Engineer: How does a small helical protein hold on to a surface that is oily and aromatic in places but also carries charges of both signs? Greasy side chains suit the first part and waste the second, while charged ones risk the reverse. The target is the Panacea domain-containing protein from Rothia mucilaginosa, and the binder is a minibinder of 66 residues.
Target sequence: MSTSSNIKCGSVEIEDTGLHIEDIALYVLKLLSPSEEEVSSMKLQKICFYIQGWFIAKNKCELFENDFQAWRLGPVSPRLYEMHAGRVVISLEDNIIRGNTEKLSDSNKSFIESIVAIYGRYTGLQLSDLSHSQDPWINARNGIPDGLPSRNEITTESMERYFSKFLK
Starting binder sequence: QDDDDDIEDEIARPGLILAALFQGNVEEAIRLLKNGPGFSRKDIKAFIKDWAKESGEDEEELEKLL

This is the structural model for those sequences.
């Protein structure tokens, strides 16, 4: 698994020395675990998607290298999927999300906490339904019916366009 | 088009809450949390407690917005 992470800031790609989706995902698991002994893998994926989307909107840069795809049940990162594949639920004690939260700055943690405070109240199914109603997933599907599979990329640019509308 | 329908409000609501928070508009964030599903009164009180701690604002004054 690659140790480097290149992030986009507008049209510029910046070499970054370290954040991957699993670092964020592990922190999300830590935040949810006091309230949810087992966390839906669908919920984990969707919360990470929203963390990235809002980070791009606010900062005009990715927080971690973007690889979200428009799967049947909403946005999914294949990188994160390889860690949880075959598991409907995940506990922090399973140690399957191989991230490192020490890489996260205090600013990163505070930002993630804000996102989790809002989206963490929804179930994975509710977040999946929500994503189906929003442009990043819809546009990446490019006309594929909702019930059919897709691996079409959800681009950083499409996420920025959608989430930035809220911050005007 | 100026008018939102109820479906667009529900899709937009988490985003509007976050936008209010990022702008420091805690009154609007609390209003939005109160006016939709997914956030109990207990949840909103917990949010107010955390916000008051981080911002230095008065928890009891913020609870009056409930």
């Amino acid at each position: 698994m690659s140790t480097s992470s290149n992030i986009k800031c507008g049209s510029v790609e910046i070499e970054d020395t370290g954040l991957h989706i699993e670092d964020i995902a592990l922190y999300v698991l830590k935040l949810l675990s006091p309230s949810e002994e087992e966390v839906s893998s669908m919920k984990l994926q969707k919360i990470c998607f929203y963390i990235q989307g809002w980070f791009i909107a606010k900062n005009k840069c990715e927080l971690f290298e973007n690889d979200f795809q428009a799967w049947r049940l909403g946005p999914v990162s294949p990188r994160l999927y390889e860690m949880h594949a075959g598991r409907v639920v995940i506990s922090l004690e399973d140690n399957i999300i191989r991230g490192n939260t020490e890489k996260l700055s205090d600013s990163n943690k505070s930002f993630i906490e804000s996102i989790v405070a809002i989206y963490g109240r929804y179930t994975g199914l509710q977040l999946s339904d929500l994503s189906h109603s929003q442009d990043p997933w819809i546009n990446a599907r490019n006309g594929i019916p909702d019930g059919l599979p897709s691996r079409n990329e959800i681009t950083t640019e499409s996420m920025e366009r959608y989430f930035s509308k809220f911050l005007k | 088009q100026d008018d939102d329908d109820d479906i667009e409000d529900e899709i937009a609501r988490p985003g509007l809450i976050l936008a209010a928070l990022f702008q420091g508009n805690v009154e609007e964030a609390i209003r939005l949390l109160k006016n939709g599903p997914g956030f109990s009164r207990k949840d909103i009180k917990a949010f107010i407690k955390d916000w008051a701690k981080e911002s230095g604002e008065d928890e009891e004054e913020l609870e009056k917005l409930l």

Analyst: One caution first: the structures and the verdicts on binding are all computed, and no experiment stands behind them. In the starting model, the binder's helix 1 does most of the work. Its I11, P14, I17, L18, L21 and F22 lie against target residues including W54, F111, I118, Y119 and L130, while A12 and A19 touch the target's F166. Beyond that helix, the binder's F39 sits on a loop beside the target's I118, R121 and Y122, and its D43, on helix 3, forms a salt bridge with R121. The starting sequence is the first working design.

Engineer: Begin in helix 1, with P14F. Tighter or looser binding after this change?

Analyst: Looser, by prediction, and by a wide margin, so P14 stays. In the working design, the binder's P14 packs against the target's Y119 and Y122. With F14 the model no longer settles on a trustworthy placement, so there are no new contacts to interpret. The much larger side chain may simply not fit here.

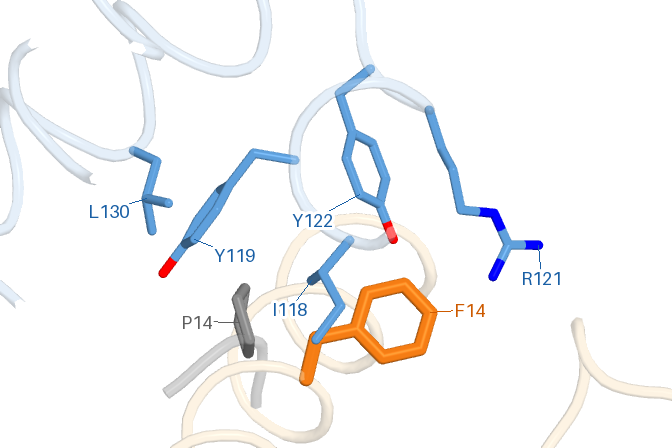
P14F in close-up, with the old side chain in gray, the new one in orange and the target's I118, Y119, R121, Y122 and L130 in blue. Each close-up shows one of several predicted models, with close polar atoms joined by dashes; the text counts only contacts that most of the models share.

Engineer: Next is F22L, further along the same helix. I would appreciate it if you could let me know whether it tends to improve or spoil binding to the target.

Analyst: It tends to spoil it, the predictions say, and F22 is kept. The binder's F22 packs on the target's W54, K58 and F111. L22 keeps W54 and F111, loses K58 and picks up L167. Nearby, the binder's A19 gains W54 and Q23 gains L167, yet these additions don't rescue the design. A likely reason is the loss of an aromatic ring beside aromatic neighbors.

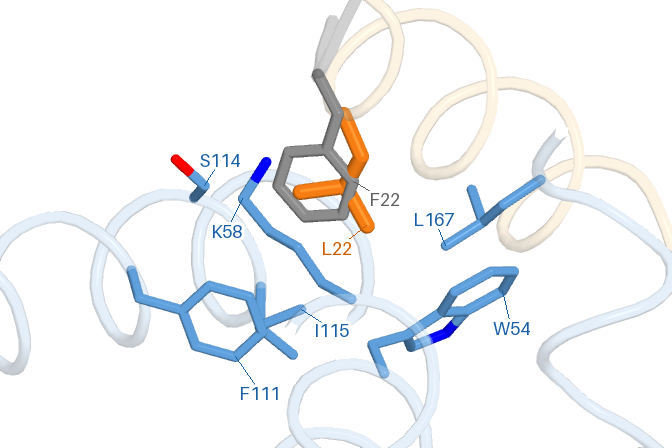
F22L in close-up, with the target's W54, K58, F111, S114, I115 and L167.

Engineer: Now a charge in place of an oily residue: I11R. Is binding gained or reduced?

Analyst: Neither; the predicted binding is about unchanged, and the working design keeps I11. Both the old isoleucine and the new arginine pack on the target's L130 and S133, and the binder's F22 also reaches I115. Arginine's long carbon chain probably stands in for the isoleucine, leaving little to choose between them.

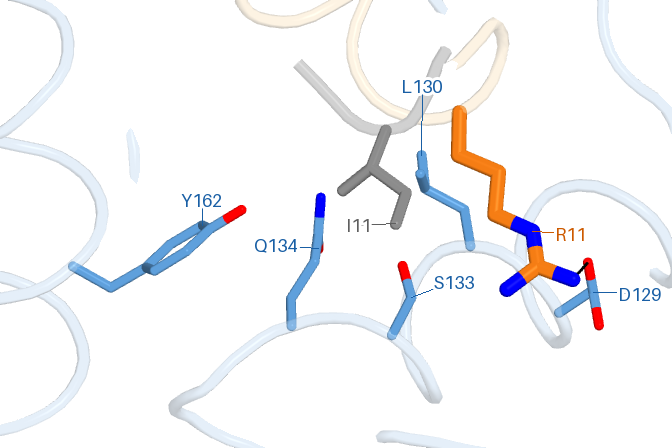
I11R in close-up, with the target's D129, L130, S133, Q134 and Y162.

Engineer: L21F makes an oily side chain larger and aromatic. Tighter or looser?

Analyst: Looser, according to the model, so L21 remains. The binder's L21 packs on the target's I118, and F21 has no lasting contact with the target at all. Other binder residues shift to compensate: F22 reaches I115 and L167, and F47 reaches A117. The bulkier ring is perhaps too big for the space leucine fills.

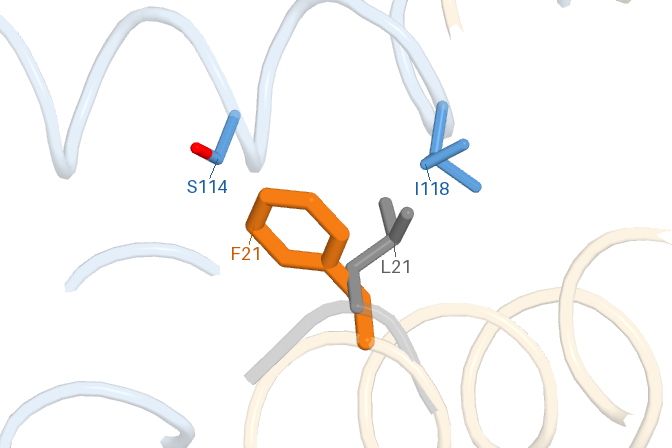
L21F in close-up, with the target's S114 and I118.

Engineer: What about G15A, a small addition next to P14? Does it tend to improve or spoil binding?

Analyst: It seems to do neither; the prediction is level, and G15 stays. The glycine only grazes the target's W54, Y119 and F166, whereas A15 packs on W54 and F166. The binder's F22 gains I115 and L167, and the Q23 side chain hydrogen-bonds to the backbone of L167. Against that, L21 loses I118 and D43 no longer packs on R121. Gains and losses may roughly cancel.

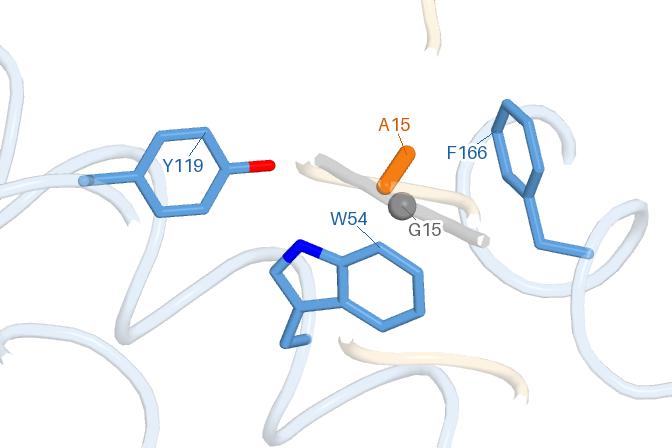
G15A in close-up, with the target's W54, Y119 and F166.

Engineer: Back to position 14, with P14L. Is binding gained or reduced?

Analyst: Reduced, in the predictions, and the proline is retained. L14 still packs on the target's Y119 but gives up Y122. The binder's I7 gains S133, its E10 hydrogen-bonds to Y122, and its I11 moves onto F166 while leaving S133. L18 loses Y119 and A19 loses F166. Leucine is oily too, so greasiness alone doesn't seem to be what this position needs.

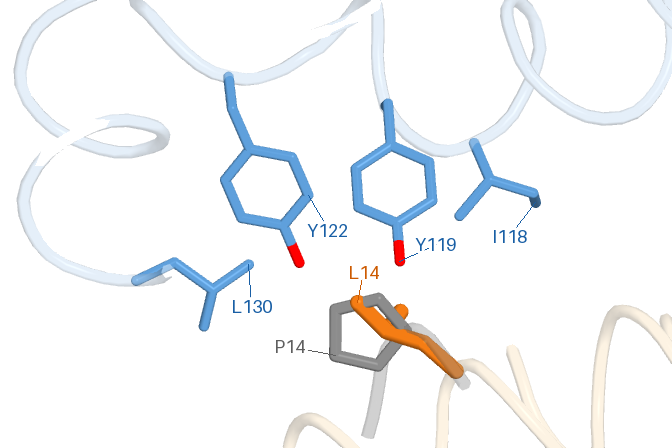
P14L in close-up, with the target's I118, Y119, Y122 and L130.

Engineer: On the loop, F39L. Tighter or looser binding?

Analyst: Looser, as modelled, so F39 is kept. The phenylalanine packs on the target's I118, R121 and Y122, but L39 holds on to R121 alone. The binder's L21 also loses I118. Leucine's smaller, non-aromatic side chain probably covers less of this patch.

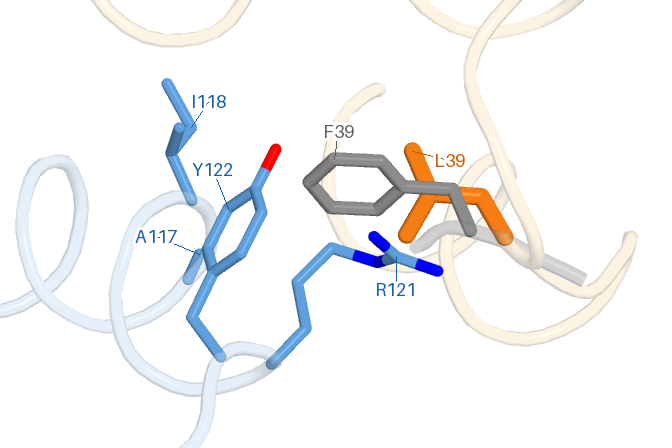
F39L in close-up, with the target's A117, I118, R121 and Y122.

Engineer: D43Y removes the acid that pairs with the target's R121. Does that tend to improve or spoil binding?

Analyst: Neither, it seems: the predicted result is about even, and D43 stays in the working design. The salt bridge with R121 disappears, but Y43 still packs on that arginine, and its side chain hydrogen-bonds to the backbone of the target's A117. The binder's F22 also gains I115. The new polar contact may make up for the lost charge pair.

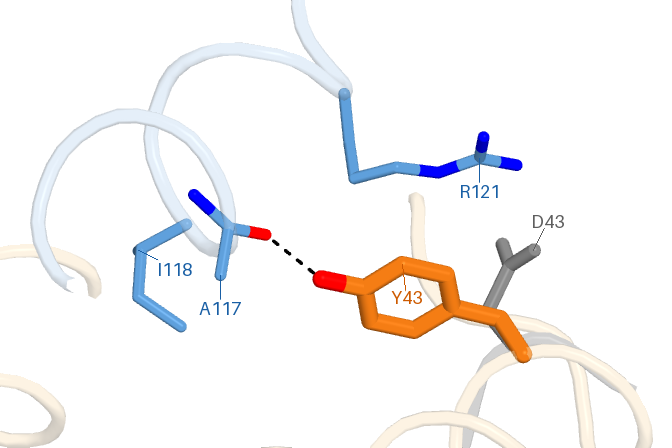
D43Y in close-up, with the target's A117, I118 and R121.

Engineer: Helix 2 hasn't come up yet. With L33M, is binding gained or reduced?

Analyst: Neither; the prediction hardly moves, and L33 is kept. Leucine and methionine alike come only to the fringe of the target's I118. Both are oily and similar in size, which probably explains the flat result.

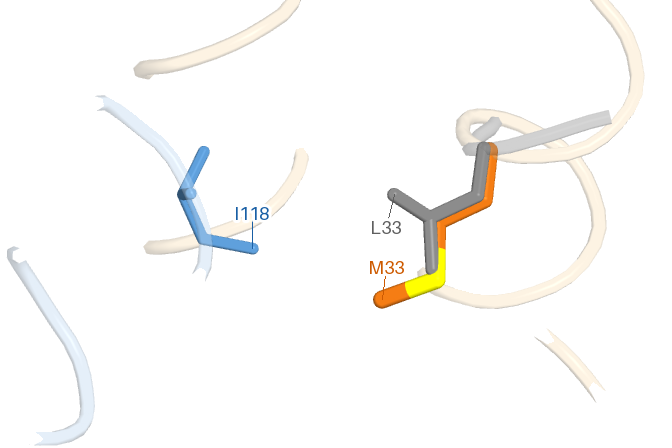
L33M in close-up, with the target's I118.

Engineer: And L33V, at the same place? Tighter or looser?

Analyst: Looser, and heavily so in the predictions; L33 stays. The model finds no placement of this version it can trust, so there are no reliable contacts for V33. Since L33 itself has only marginal contact with I118, the interface doesn't explain so large a drop. Valine's smaller side chain may matter within the binder, but that is a guess.

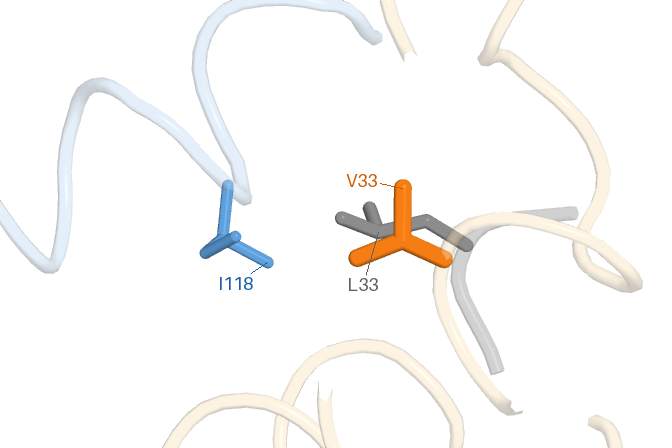
L33V in close-up, with the target's I118.

Engineer: Helix 3 next, and a reversal of charge: E54K. Does it tend to improve or spoil binding?

Analyst: It tends to improve it, by prediction, and K54 joins the working design. E54 has no lasting contact with the target, whereas K54 forms a salt bridge with the target's E113. The binder's Q23 side chain also hydrogen-bonds to the backbone of L167. Placing a positive charge near an acid, where a negative one stood, is the likely benefit.

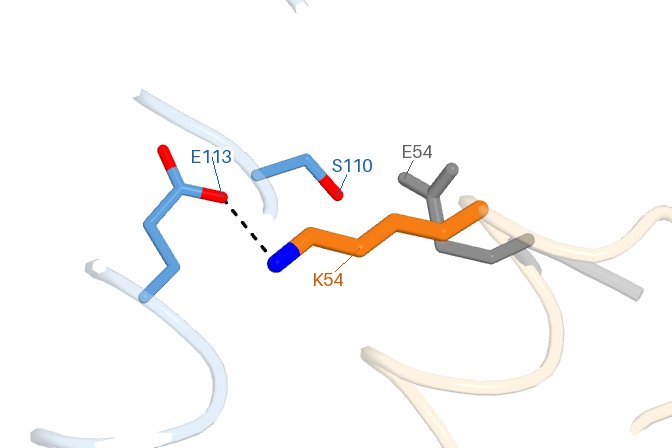
E54K in close-up, with the target's S110 and E113.

Engineer: With K54 in place, try P14A. Is binding gained or reduced?

Analyst: Reduced, the model suggests, so P14 stays beside K54. A14 keeps the target's Y119 and loses Y122. The binder's I11 picks up Y122 and Q126 but leaves S133, and A19 gains W54. Phenylalanine, leucine and alanine have now all fallen short here, so size alone can't be the explanation; proline itself seems to suit these tyrosines.

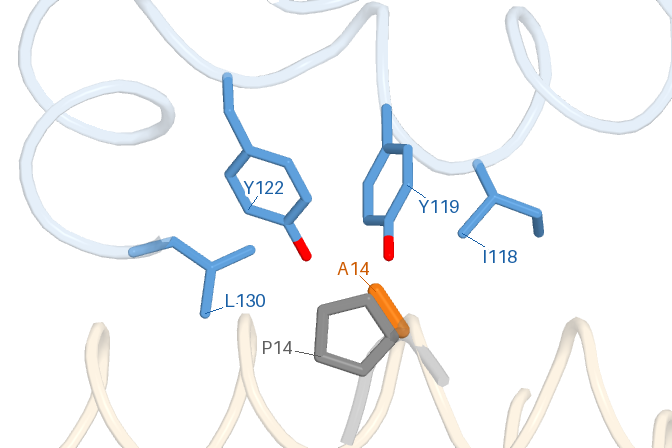
P14A in close-up, with the target's I118, Y119, Y122 and L130.

Engineer: D50W, one of the larger swaps available on helix 3. Tighter or looser?

Analyst: Tighter, as predicted, and W50 is carried forward with K54. D50 has no steady contact with the target, while W50 packs on E113, S114 and A117. The surroundings rearrange: K54 trades its salt bridge with E113 for a hydrogen bond to S110, F39 takes Y122 in place of I118, F47 gains I118, and Q23 loses its bond to L167. The broad aromatic side chain probably covers surface that aspartate leaves open.

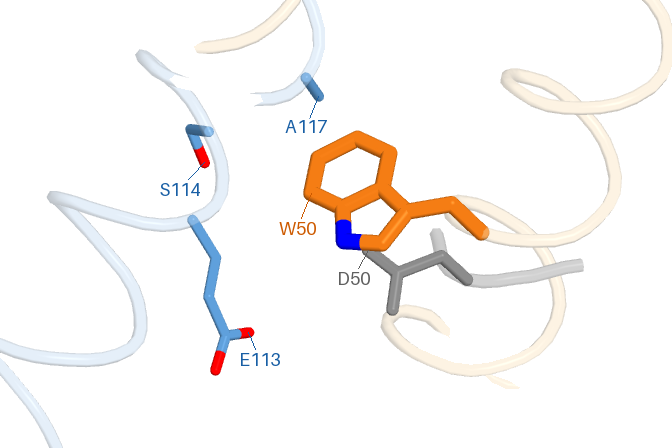
D50W in close-up, with the target's E113, S114 and A117.

Engineer: Returning to helix 1, L18F. Does it tend to improve or spoil binding?

Analyst: It tends to spoil it, and badly, in the predictions; L18 remains. The leucine packs on the target's W54, I115, I118 and Y119. F18 keeps all of these but Y119, and adds F111 and S114. The backbone of the binder's G15 now hydrogen-bonds to Y119, but G38's backbone loses its bond to R121, and L21 loses I118. The extra bulk may disturb the neighbors more than its own contacts repay.

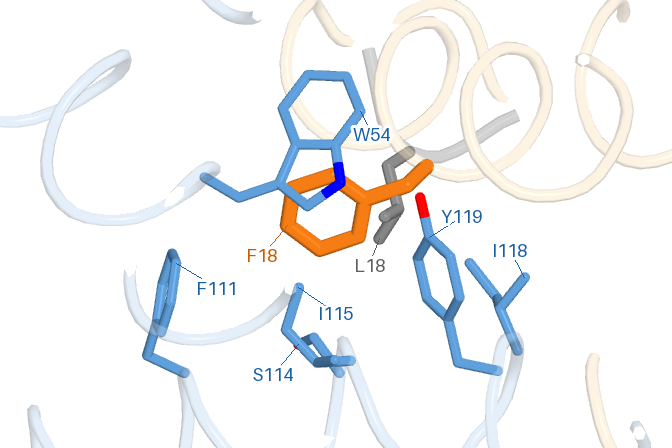
L18F in close-up, with the target's W54, F111, S114, I115, I118 and Y119.

Engineer: That G38 sits on the loop just before F39. With G38I, is binding gained or reduced?

Analyst: Gained, and by a large predicted step, so I38 joins K54 and W50 in the working design. The glycine offers R121 only a backbone hydrogen bond. That bond goes, and I38 packs on the target's R121 and Y122 instead. The binder's F39 moves from Y122 back to I118, and D43 packs on R121. An oily side chain where there was none is the probable source of the gain.

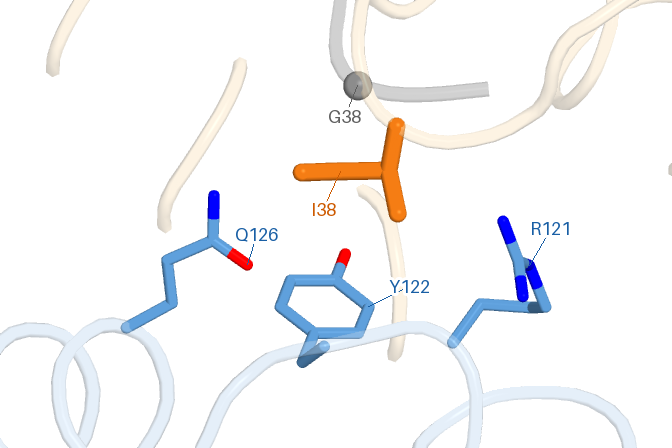
G38I in close-up, with the target's R121, Y122 and Q126.

Engineer: Near the start of the chain, D3E. Tighter or looser?

Analyst: Neither, really; the predicted binding is about the same, and D3 is kept. Neither the aspartate nor the glutamate makes lasting contact with the target. The charge is also unchanged, so there is little reason to expect a difference.

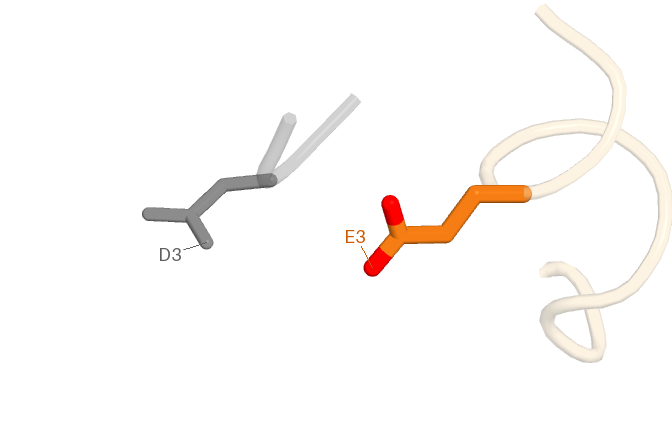
D3E in close-up, with the old binder laid onto the new pose and no target residue close enough to be drawn.

Engineer: L33M again, now alongside K54, W50 and I38. Does it tend to improve or spoil binding?

Analyst: It seems to do neither, just as on the starting sequence, and L33 stays. M33, like L33, sits at the edge of the target's I118. The likeness of the two side chains is again the probable reason for the level prediction.

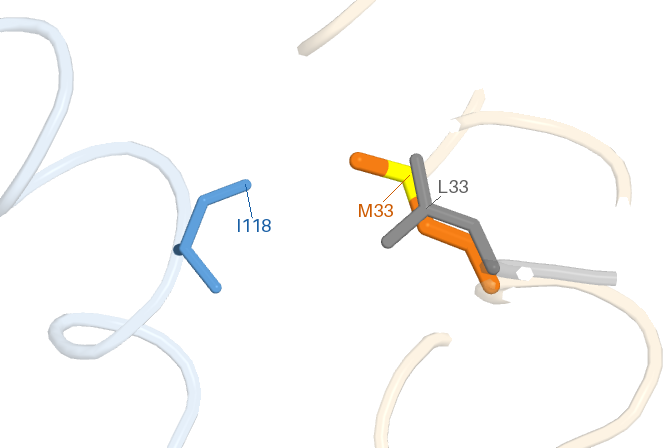
L33M in close-up on the later working design, with the target's I118.

Engineer: F22Y keeps the ring and adds a hydroxyl. Is binding gained or reduced?

Analyst: Reduced, by prediction, so F22 remains. Y22 still packs on the target's W54 and K58, but exchanges F111 for L167. The binder's L21 loses I118, and K54 loses its hydrogen bond to the backbone of S110. The added polar group is perhaps unwelcome in such an oily spot.

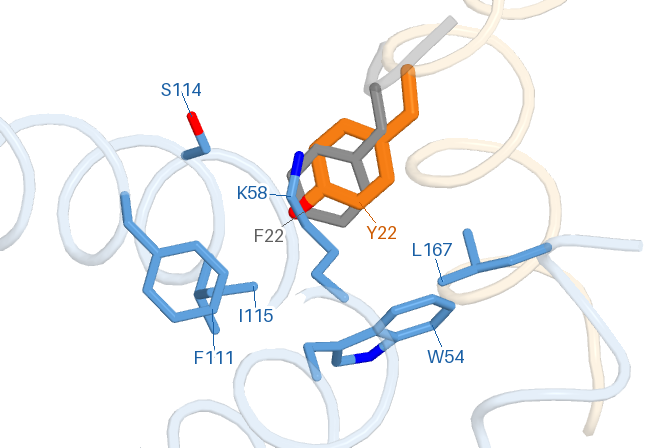
F22Y in close-up, with the target's W54, K58, F111, S114, I115 and L167.

Engineer: A12K puts a long, charged side chain on helix 1. Tighter or looser?

Analyst: Neither, as far as the model can tell, and A12 is kept. Alanine and lysine both pack on the target's F166. The carbon chain of lysine can probably lie against that ring as alanine does, so the charge brings no visible gain or cost.

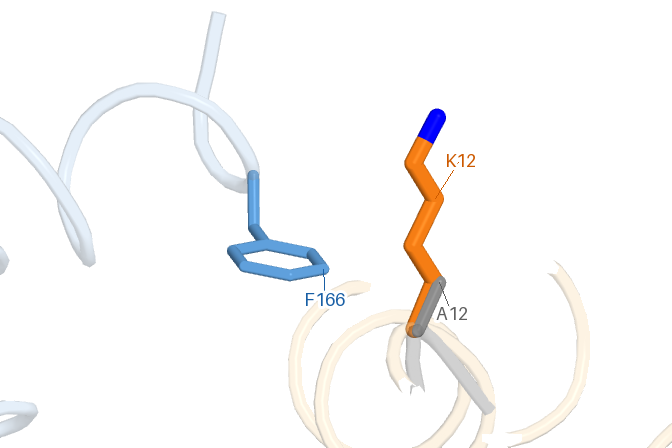
A12K in close-up, with the target's F166.

Engineer: Which design stands as the best overall?

Analyst: The one carrying E54K, D50W and G38I, which is predicted to bind far better than the start.
Best design: QDDDDDIEDEIARPGLILAALFQGNVEEAIRLLKNGPIFSRKDIKAFIKWWAKKSGEDEEELEKLL

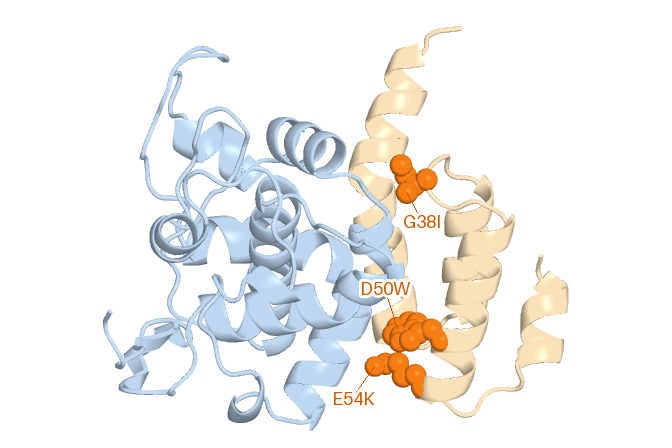
The whole final complex, with the target in pale blue, the binder in pale orange and the side chains that differ from the start as orange spheres.

Engineer: So what does this target want from a binder?

Analyst: The predictions favor an oily, closely fitted helix 1. Keep proline at 14 beside the target's Y119 and Y122, since every replacement tried there is predicted to weaken binding. Keep leucine at 18 and 21, where phenylalanine does worse, and phenylalanine at 22, where losing the ring or adding a hydroxyl both cost something. Positions 11 and 12 are more forgiving: a long charged side chain does about as well there.

On the loop, phenylalanine at 39 beats leucine, and isoleucine at 38 gives R121 and Y122 an oily partner. On helix 3, a broad aromatic at 50 covers E113, S114 and A117, and a lysine at 54 suits the neighborhood of E113 and S110. Each of these gains appears when its change is made alone, but W50 is tried only with K54 present, and I38 only with both, so their separate worth on the starting sequence is unknown. At 43, the salt bridge to R121 looks replaceable, as tyrosine does equally well.

What to avoid is extra bulk in the packed part of helix 1, polar groups at 22, and valine at 33, though the contacts don't explain that last one. A new contact isn't proof of a better design either: several weaker versions gain some while losing others.